The target was an HPt domain-containing protein from unclassified Bacteroidota.

Target sequence: MINLNYLKVNTDNDVTMITALLEMYKSQIQVQKLGLQKAFDEKNWGELGEVAHKAKNSFQIVGMQDEANNLQQLEILCQKEQDIHLYKDFLDRFIVACDNSVKEIEDGIDLS

Starting minibinder sequence: MTAEELKEEMREILEELEAYEDDNPEARKVVEVIREELRAGTDNIRKLRLLLAFFRQAKEIILQ

Predicted starting complex, target first:
Amino acid sequence: MINLNYLKVNTDNDVTMITALLEMYKSQIQVQKLGLQKAFDEKNWGELGEVAHKAKNSFQIVGMQDEANNLQQLEILCQKEQDIHLYKDFLDRFIVACDNSVKEIEDGIDLS
Amino acid sequence: MTAEELKEEMREILEELEAYEDDNPEARKVVEVIREELRAGTDNIRKLRLLLAFFRQAKEIILQ
């Protein structure tokens, strides 16, 4: 869930800017969603970890800390090439989080 | 970091992304937001830090 209070506090309630930032986030996270899926499908664990790192940052920026922690764990496992059988579960959770956050933005966030 | 240091990094990101503005819609979106923020001239450190975090992430994705 996108942390609106975090965005409001840090932008001094600049509604126009928050709207622009959330549109940028939507575009970035869709690229990351496709990128994580592609790296997983190609079994490119190095790239999977790199995309996980970037997606972690995107979630942190909008205050989705639990989902950022999920991707940090995936990033660490990819660096060691450990527990590869779990990577699908990390990917599935990530895709749900992406889709839910985009739907939240598109359904209209109350910025008032 | 100072507001001027944060703005200077924004200008650096702007310069890097301007090369892609015509051919990359994501670069164009980011460039427009950076230009508007620099035009507005805020000294709000919290806002500048948040915006810079967004711009750094956008740059990393675009330049990959």

Every binding outcome and structure described here came from computation rather than experiment.

## Candidate 1: A58I

Ala58, in the binder's third helix, only grazed target Met24 and Gln28. A58I was predicted to impair binding relative to the starting design and was not kept. The isoleucine packed against both residues, but binder Val30 lost contact with target Met24, and binder Leu50 with target Asn10. The added bulk may have disturbed the surrounding fit.

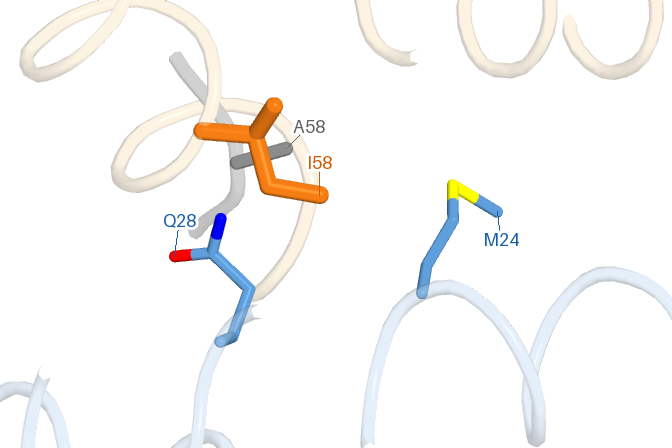
A58I beside target Met24 and Gln28, with the old side chain in gray, the new one in orange and target residues in blue. Throughout, dashed lines are the polar contacts of just the one model drawn; the text follows the consensus of the predictions, so the two can differ.

## Candidate 2: E26T

Glu26, in the binder's second helix, formed a hydrogen bond with target Ser27. E26T was predicted to weaken binding greatly, so the starting design stood. Threonine scarcely reached the serine, to which binder Lys29 also lost its hydrogen bond. Although threonine can form such bonds, it was probably too short to do so here.

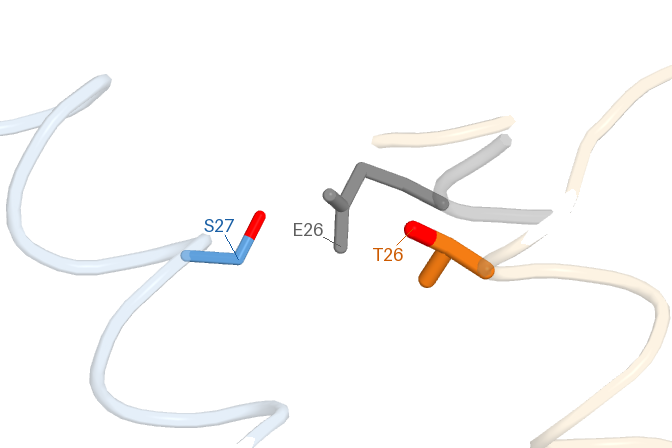
E26T with target Ser27.

## Candidate 3: Q64E

Gln64, in the loop ending the binder, was hydrogen-bonded to target Lys54. Q64E was predicted to be tolerated, without enough benefit to be retained. The glutamate formed a salt bridge with that lysine but also lay near the negatively charged target Glu47, so attraction and repulsion may have cancelled.

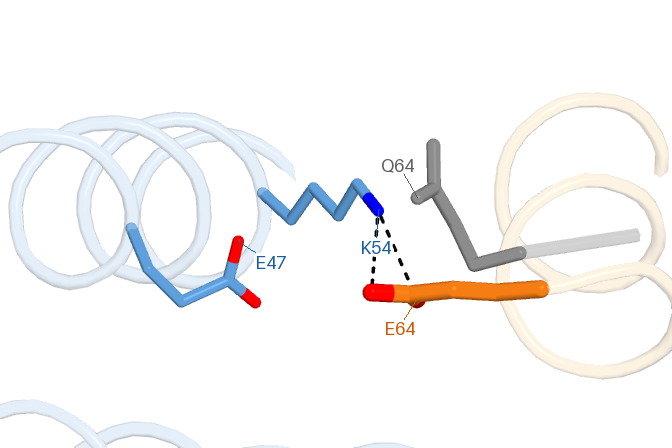
Q64E with target Glu47 and Lys54.

## Candidate 4: E26Q

E26Q replaced the binder glutamate bonded to target Ser27 with a neutral residue of similar length. The result was a poorer predicted binder and was discarded. Glutamine kept the hydrogen bond, although binder Lys29 lost its own to the same serine. Since the penalty was milder than with threonine, both reach and negative charge may have mattered here.

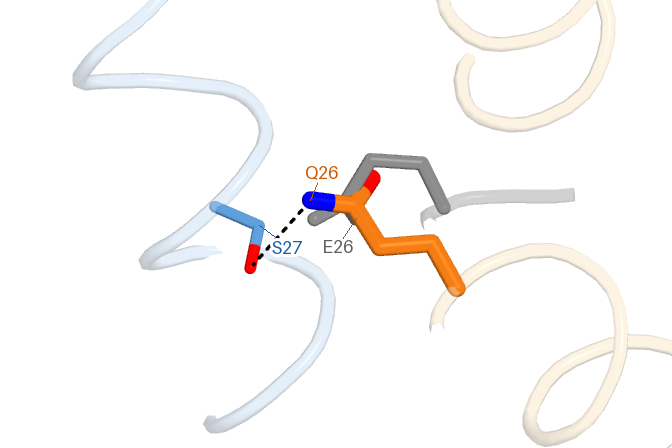
E26Q with target Ser27.

## Candidate 5: K47R

Lys47, in the binder's third helix, packed against target Thr11 and Asp14, formed a salt bridge with the latter, and shared a backbone-to-backbone hydrogen bond with target Asn10. K47R was predicted to improve binding, and this candidate became the best design so far.

Arginine preserved the salt bridge and backbone bond while adding a hydrogen bond to the backbone of target Thr11. Nearby, binder Asn44 bonded to target Asp12, and binder Leu50 reached target Leu7. The broad guanidinium group probably helped by engaging the acid and the backbone together.

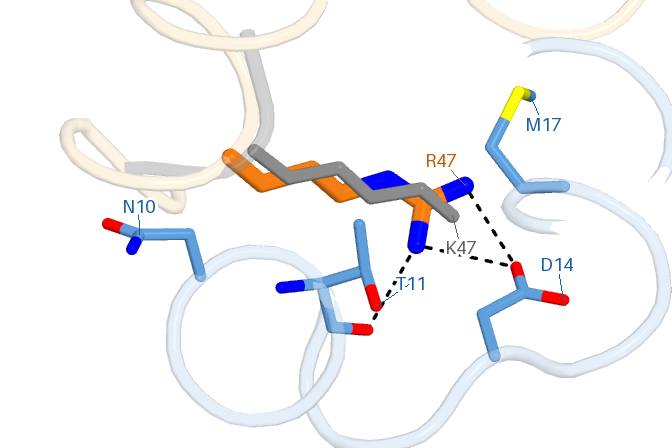
K47R with target Asn10, Thr11, Asp14 and Met17.

## Candidate 6: Q57Y

With K47R carried forward, Gln57 in the binder's third helix was hydrogen-bonded to target Ser58 and the backbone of target Lys54, and rested against target Ile61. Q57Y was predicted to be severely damaging and was dropped.

Tyrosine kept the serine bond and packed against target Met24, Gln28, Ser58 and Ile61, but the backbone bond disappeared. Binder Glu26 lost its bond to target Ser27, and binder Val30 and Val33 no longer packed against target Met24. The large ring may have compromised the fit of the second helix.

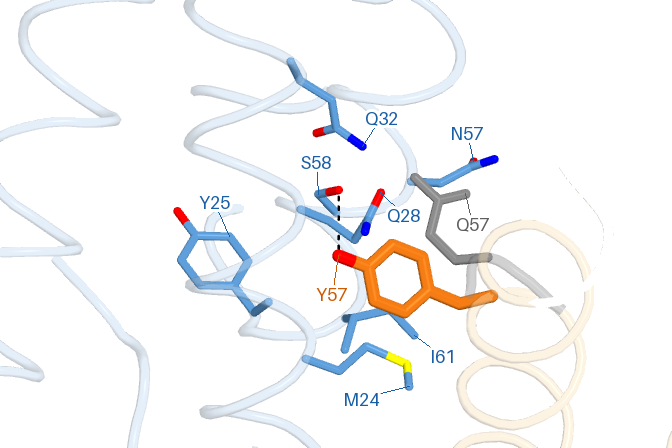
Q57Y with target Met24, Gln28, Ser58, Ile61 and their neighbors.

## Candidate 7: V30I

Val30, in the binder's second helix, lay against target Met24. V30I was expected to hurt binding substantially and was not adopted. Despite its extra carbon, isoleucine made only marginal contact with the methionine. Its shape may have fitted poorly, but the contacts did not account for so large an effect.

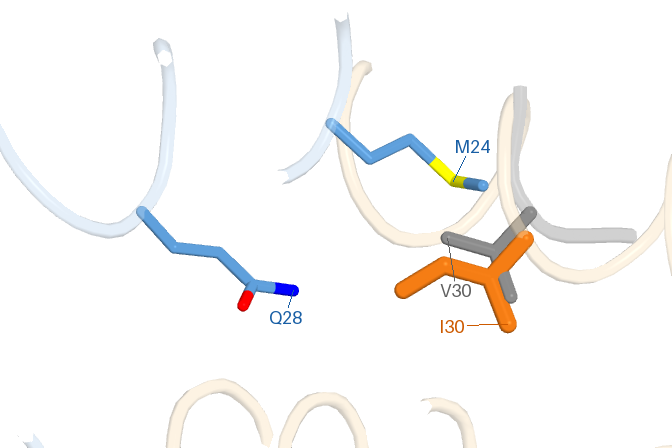
V30I with target Met24 and Gln28.

## Candidate 8: R46H

Arg46, in the binder's third helix, only brushed target Val9 and Asn10. R46H left predicted binding about the same, and arginine stayed. Histidine lightly touched target Asn10, and the bond between binder Asn44 and target Asp12 was lost. Neither that bond nor this peripheral side chain appeared to contribute much.

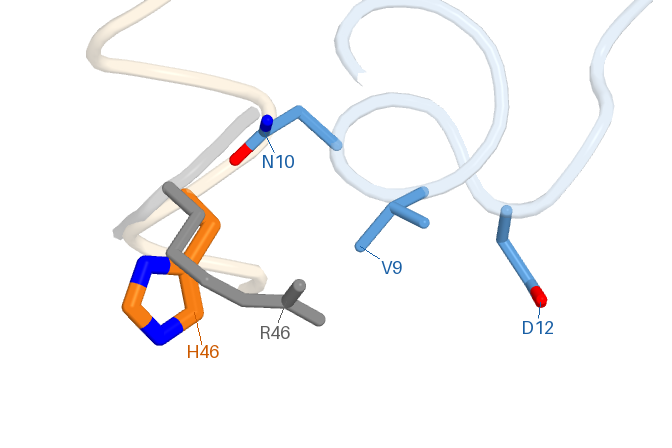
R46H with target Val9, Asn10 and Asp12.

## Candidate 9: F55V

Phe55, in the binder's third helix, packed against target Met24. F55V gave a much poorer predicted binder and was set aside. Valine hardly reached the methionine, binder Val30 also lost contact with it, and binder Val33 lost target Met17. Methionine packs well against aromatic rings, and the smaller side chain probably left this hydrophobic region underfilled.

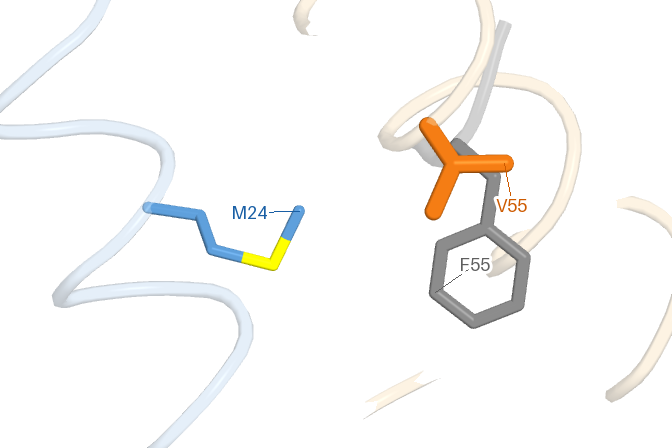
F55V with target Met24.

## Candidate 10: L51M

Leu51, in the binder's third helix, sat against target Met17 and Leu21. L51M was predicted to impair binding sharply, and leucine was retained. Methionine touched the same residues, while binder Phe54 lost contact with target Val62. These small differences did not explain the outcome, although a flexible chain may have filled the site less well than branched leucine.

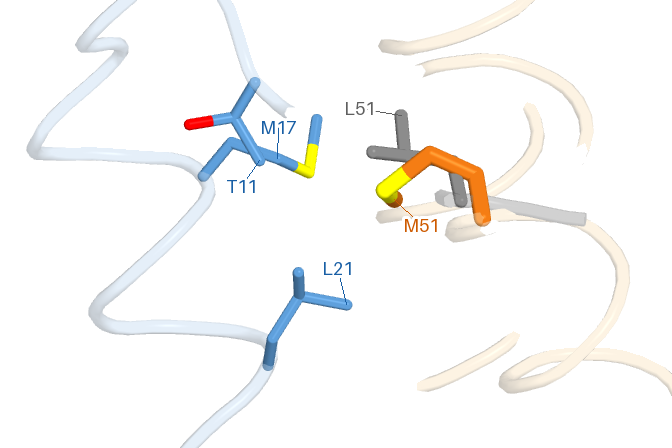
L51M with target Thr11, Met17 and Leu21.

## Candidate 11: F55H

F55H exchanged the binder phenyl ring lying on target Met24 for a smaller, more polar ring. The change was predicted to weaken binding greatly and was not kept. Histidine still contacted the methionine, but binder Val30 no longer did. Together with the valine result, this suggested that the position needed both bulk and hydrophobicity.

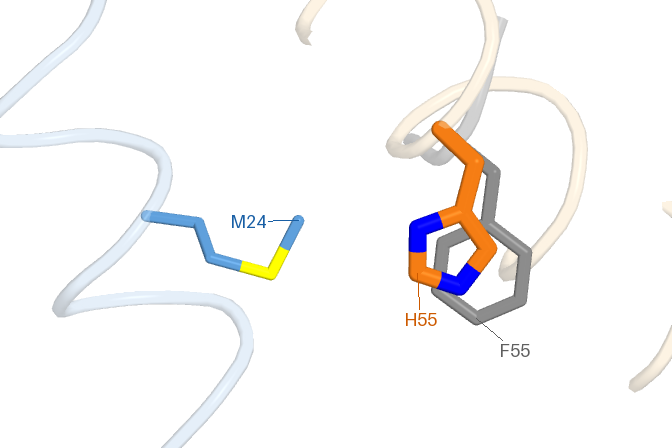
F55H with target Met24.

## Candidate 12: F54Y

Phe54, in the binder's third helix, contacted target Leu7, Leu21, Ile61 and Val62 in the best design so far. F54Y was expected to hurt binding and was discarded.

Tyrosine packed against target Ala20, Leu21 and Met24, having left the rest of the original patch. Binder Glu26 lost its bond to target Ser27, and binder Val30 and Val33 lost target Met24. A hydroxyl is costly to bury among nonpolar side chains, which may have driven the rearrangement.

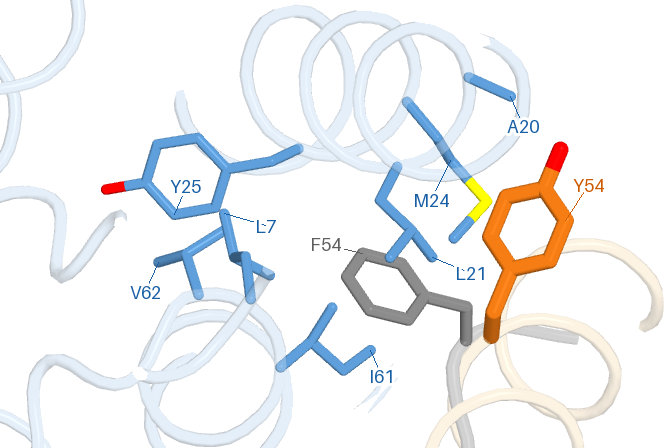
F54Y with target Leu7, Ala20, Leu21, Met24, Tyr25, Ile61 and Val62.

## Candidate 13: Q64K

Q64K put a positive charge in place of the binder's terminal glutamine, which bonded to target Lys54. It was predicted to be roughly neutral for binding and was not carried forward. The new lysine formed a salt bridge with target Glu47 but approached the like charge of target Lys54. As with glutamate, an attraction seemed to be offset by a repulsion.

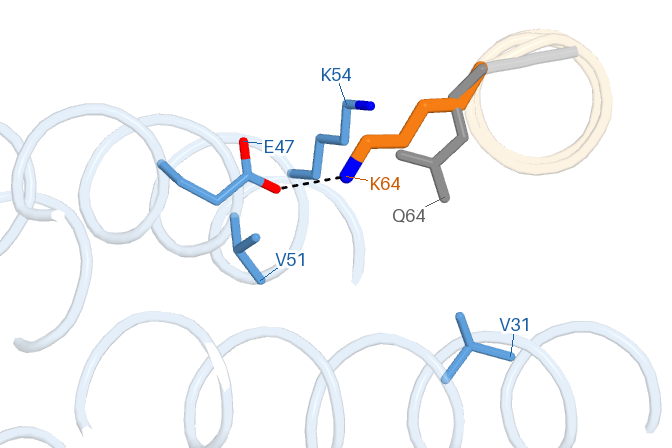
Q64K with target Val31, Glu47, Val51 and Lys54.

## Candidate 14: R46F

R46F introduced an aromatic ring where binder Arg46 skimmed target Val9 and Asn10. The change was predicted to be tolerated, with binding about the same, and the best design so far stood. Like histidine, phenylalanine only grazed target Asn10, and binder Asn44 lost its bond to target Asp12. The position probably made too little contact for its chemistry to matter.

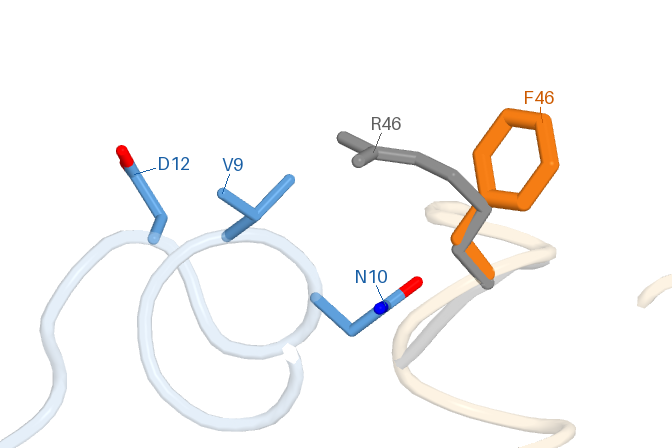
R46F with target Val9, Asn10 and Asp12.

## Candidate 15: Q57L

Q57L removed the amide of binder Gln57, a residue bonded to target Ser58 and the backbone of target Lys54. This candidate was a poorer predicted binder and was dropped. Leucine packed against target Lys54, Asn57 and Ser58 but made neither hydrogen bond, and binder Val30 and Val33 lost target Met24. Tyrosine had also forfeited the backbone bond, suggesting that glutamine's polar contacts helped seat the binder.

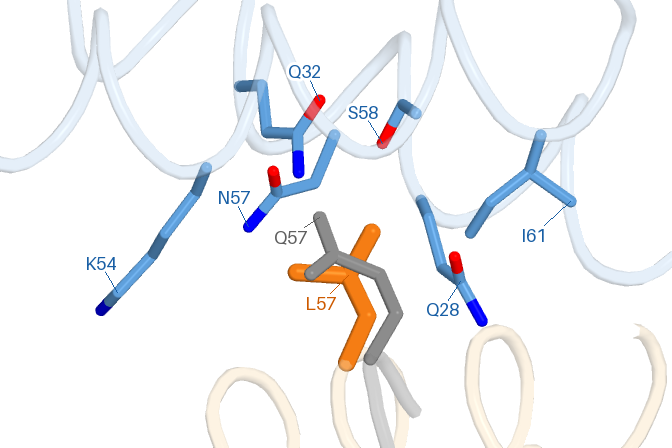
Q57L with target Lys54, Asn57, Ser58, Ile61 and their neighbors.

## Candidate 16: L50F

Leu50, in the binder's third helix, packed against target Tyr6, Leu7 and Asn10. L50F was predicted to strengthen binding and joined K47R in the best design so far.

Phenylalanine kept those contacts and extended to target Thr11, Leu21 and Ile61. Binder Arg46 settled against target Val9 and Asn10, and binder Lys29 against target Met24, although binder Phe54 lost target Val62 and binder Phe55 lost target Met24. The larger ring probably filled a mostly hydrophobic space that leucine had only partly occupied.

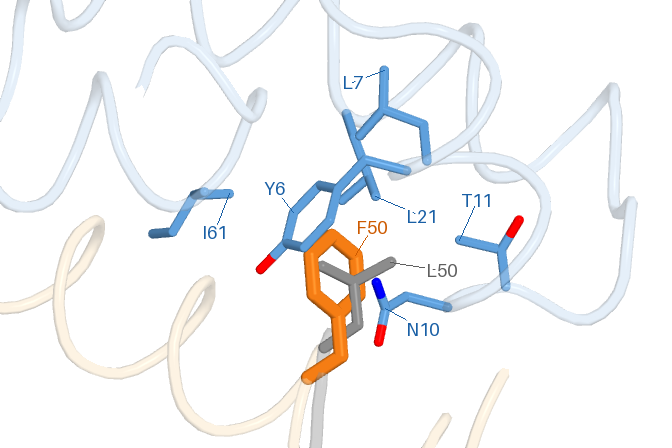
L50F with target Tyr6, Leu7, Asn10, Thr11, Leu21 and Ile61.

## Candidate 17: R47Y

In the design carrying both changes, binder Arg47 formed a salt bridge with target Asp14 and a hydrogen bond to the backbone of target Thr11. R47Y was predicted to be highly damaging and was not retained. Tyrosine packed against target Thr11 and Met17 and hydrogen-bonded to the aspartate, while binder Arg46 lost its packing. A neutral hydrogen bond was probably a poor substitute for the charge pair and backbone bond.

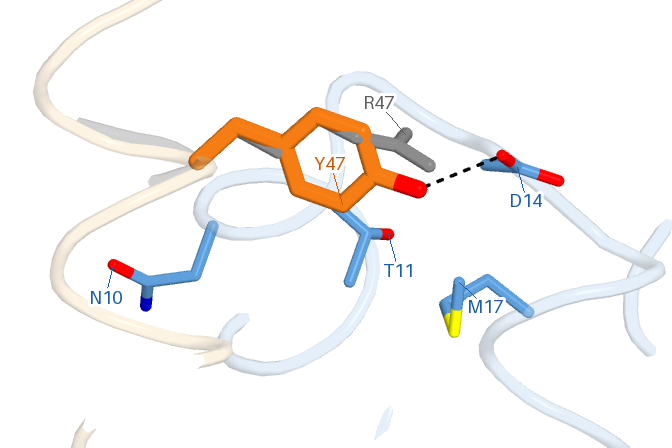
R47Y with target Asn10, Thr11, Asp14 and Met17.

## Candidate 18: E37R

Glu37, in the binder's second helix, made only glancing contact with target Met17. The charge reversal E37R was expected to hurt binding greatly, and glutamate stayed.

The new arginine packed against that methionine and formed a salt bridge with target Asp14, while binder Arg47 gained a salt bridge with target Asp12 and a bond to the backbone of target Val9. Binder Lys29 and Arg46 lost their packing. The contacts did not readily explain the large penalty, though another positive charge near binder Arg47 may have upset a favorable arrangement.

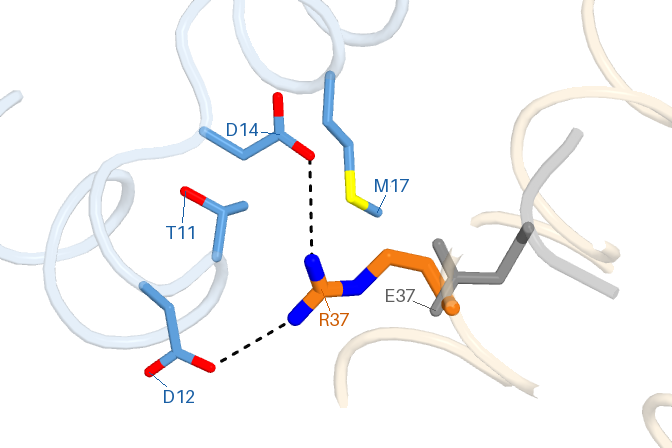
E37R with target Thr11, Asp12, Asp14 and Met17.

## Candidate 19: R47N

R47N placed a short, neutral side chain where binder Arg47 engaged target Asp14 and the backbone of target Thr11. It was predicted to impair binding severely and was discarded. Asparagine packed against target Asn10 and Thr11 and bonded to target Asp12, but no longer engaged target Asp14. As with tyrosine, losing the salt bridge and backbone bond was the likely cause.

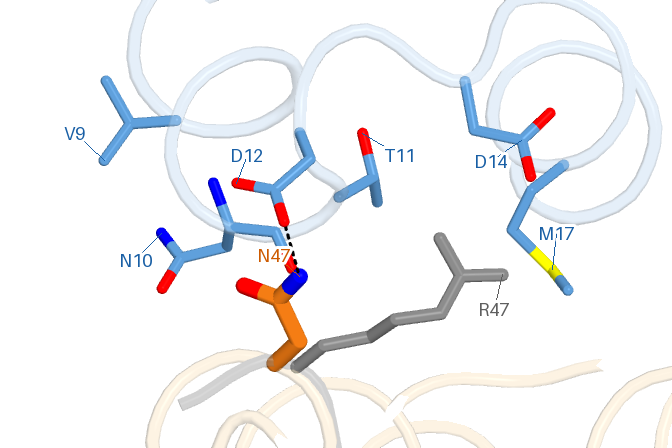
R47N with target Asn10, Thr11, Asp12, Asp14 and their neighbors.

## Final design

The best design overall was candidate 16, which carried K47R and L50F. It was a far better predicted binder than the starting design, and its interface was modelled with confidence.

Final sequence: MTAEELKEEMREILEELEAYEDDNPEARKVVEVIREELRAGTDNIRRLRFLLAFFRQAKEIILQ

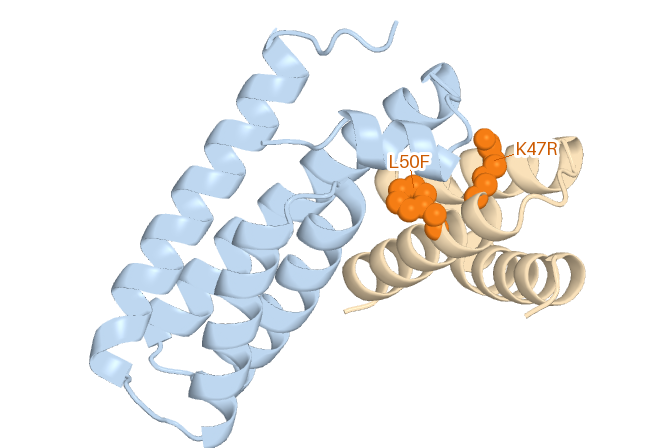
The final complex, with the target in pale blue, the binder in pale orange and the side chains changed by K47R and L50F as orange spheres.

## What the predictions favored

The predictions favored a hydrophobic face on the binder's third helix, with Phe50, Leu51 and Phe54 gathered around target Leu21 and together covering target Leu7, Met17, Met24 and Ile61. Phenylalanine was preferred to leucine at binder position 50, leucine to methionine at 51, and phenylalanine to tyrosine at 54. Binder position 55 favored a large nonpolar ring when tested, although it no longer packed against the target in the final design.

Polar contacts flanked this face. Arginine was the preferred residue at binder position 47, where it engaged target Asp14 and the backbone of target Thr11. Glutamine suited binder position 57, bonding to target Asn57, Ser58 and the Lys54 backbone, and glutamate suited binder position 26 opposite target Ser27. Binder positions 46 and 64 accepted the alternatives tried without appreciable gain or loss.

Within the binder, the predictions argued against enlarging Val30 or Ala58 to isoleucine, adding polarity at Phe54 or Phe55, removing the charge of Glu26 or Arg47, reversing that of Glu37, and trading the hydrogen bonds of Gln57 for bulk. New contacts alone were not enough: the changes predicted to be advantageous kept a residue's charged or hydrophobic character and extended its reach on the target.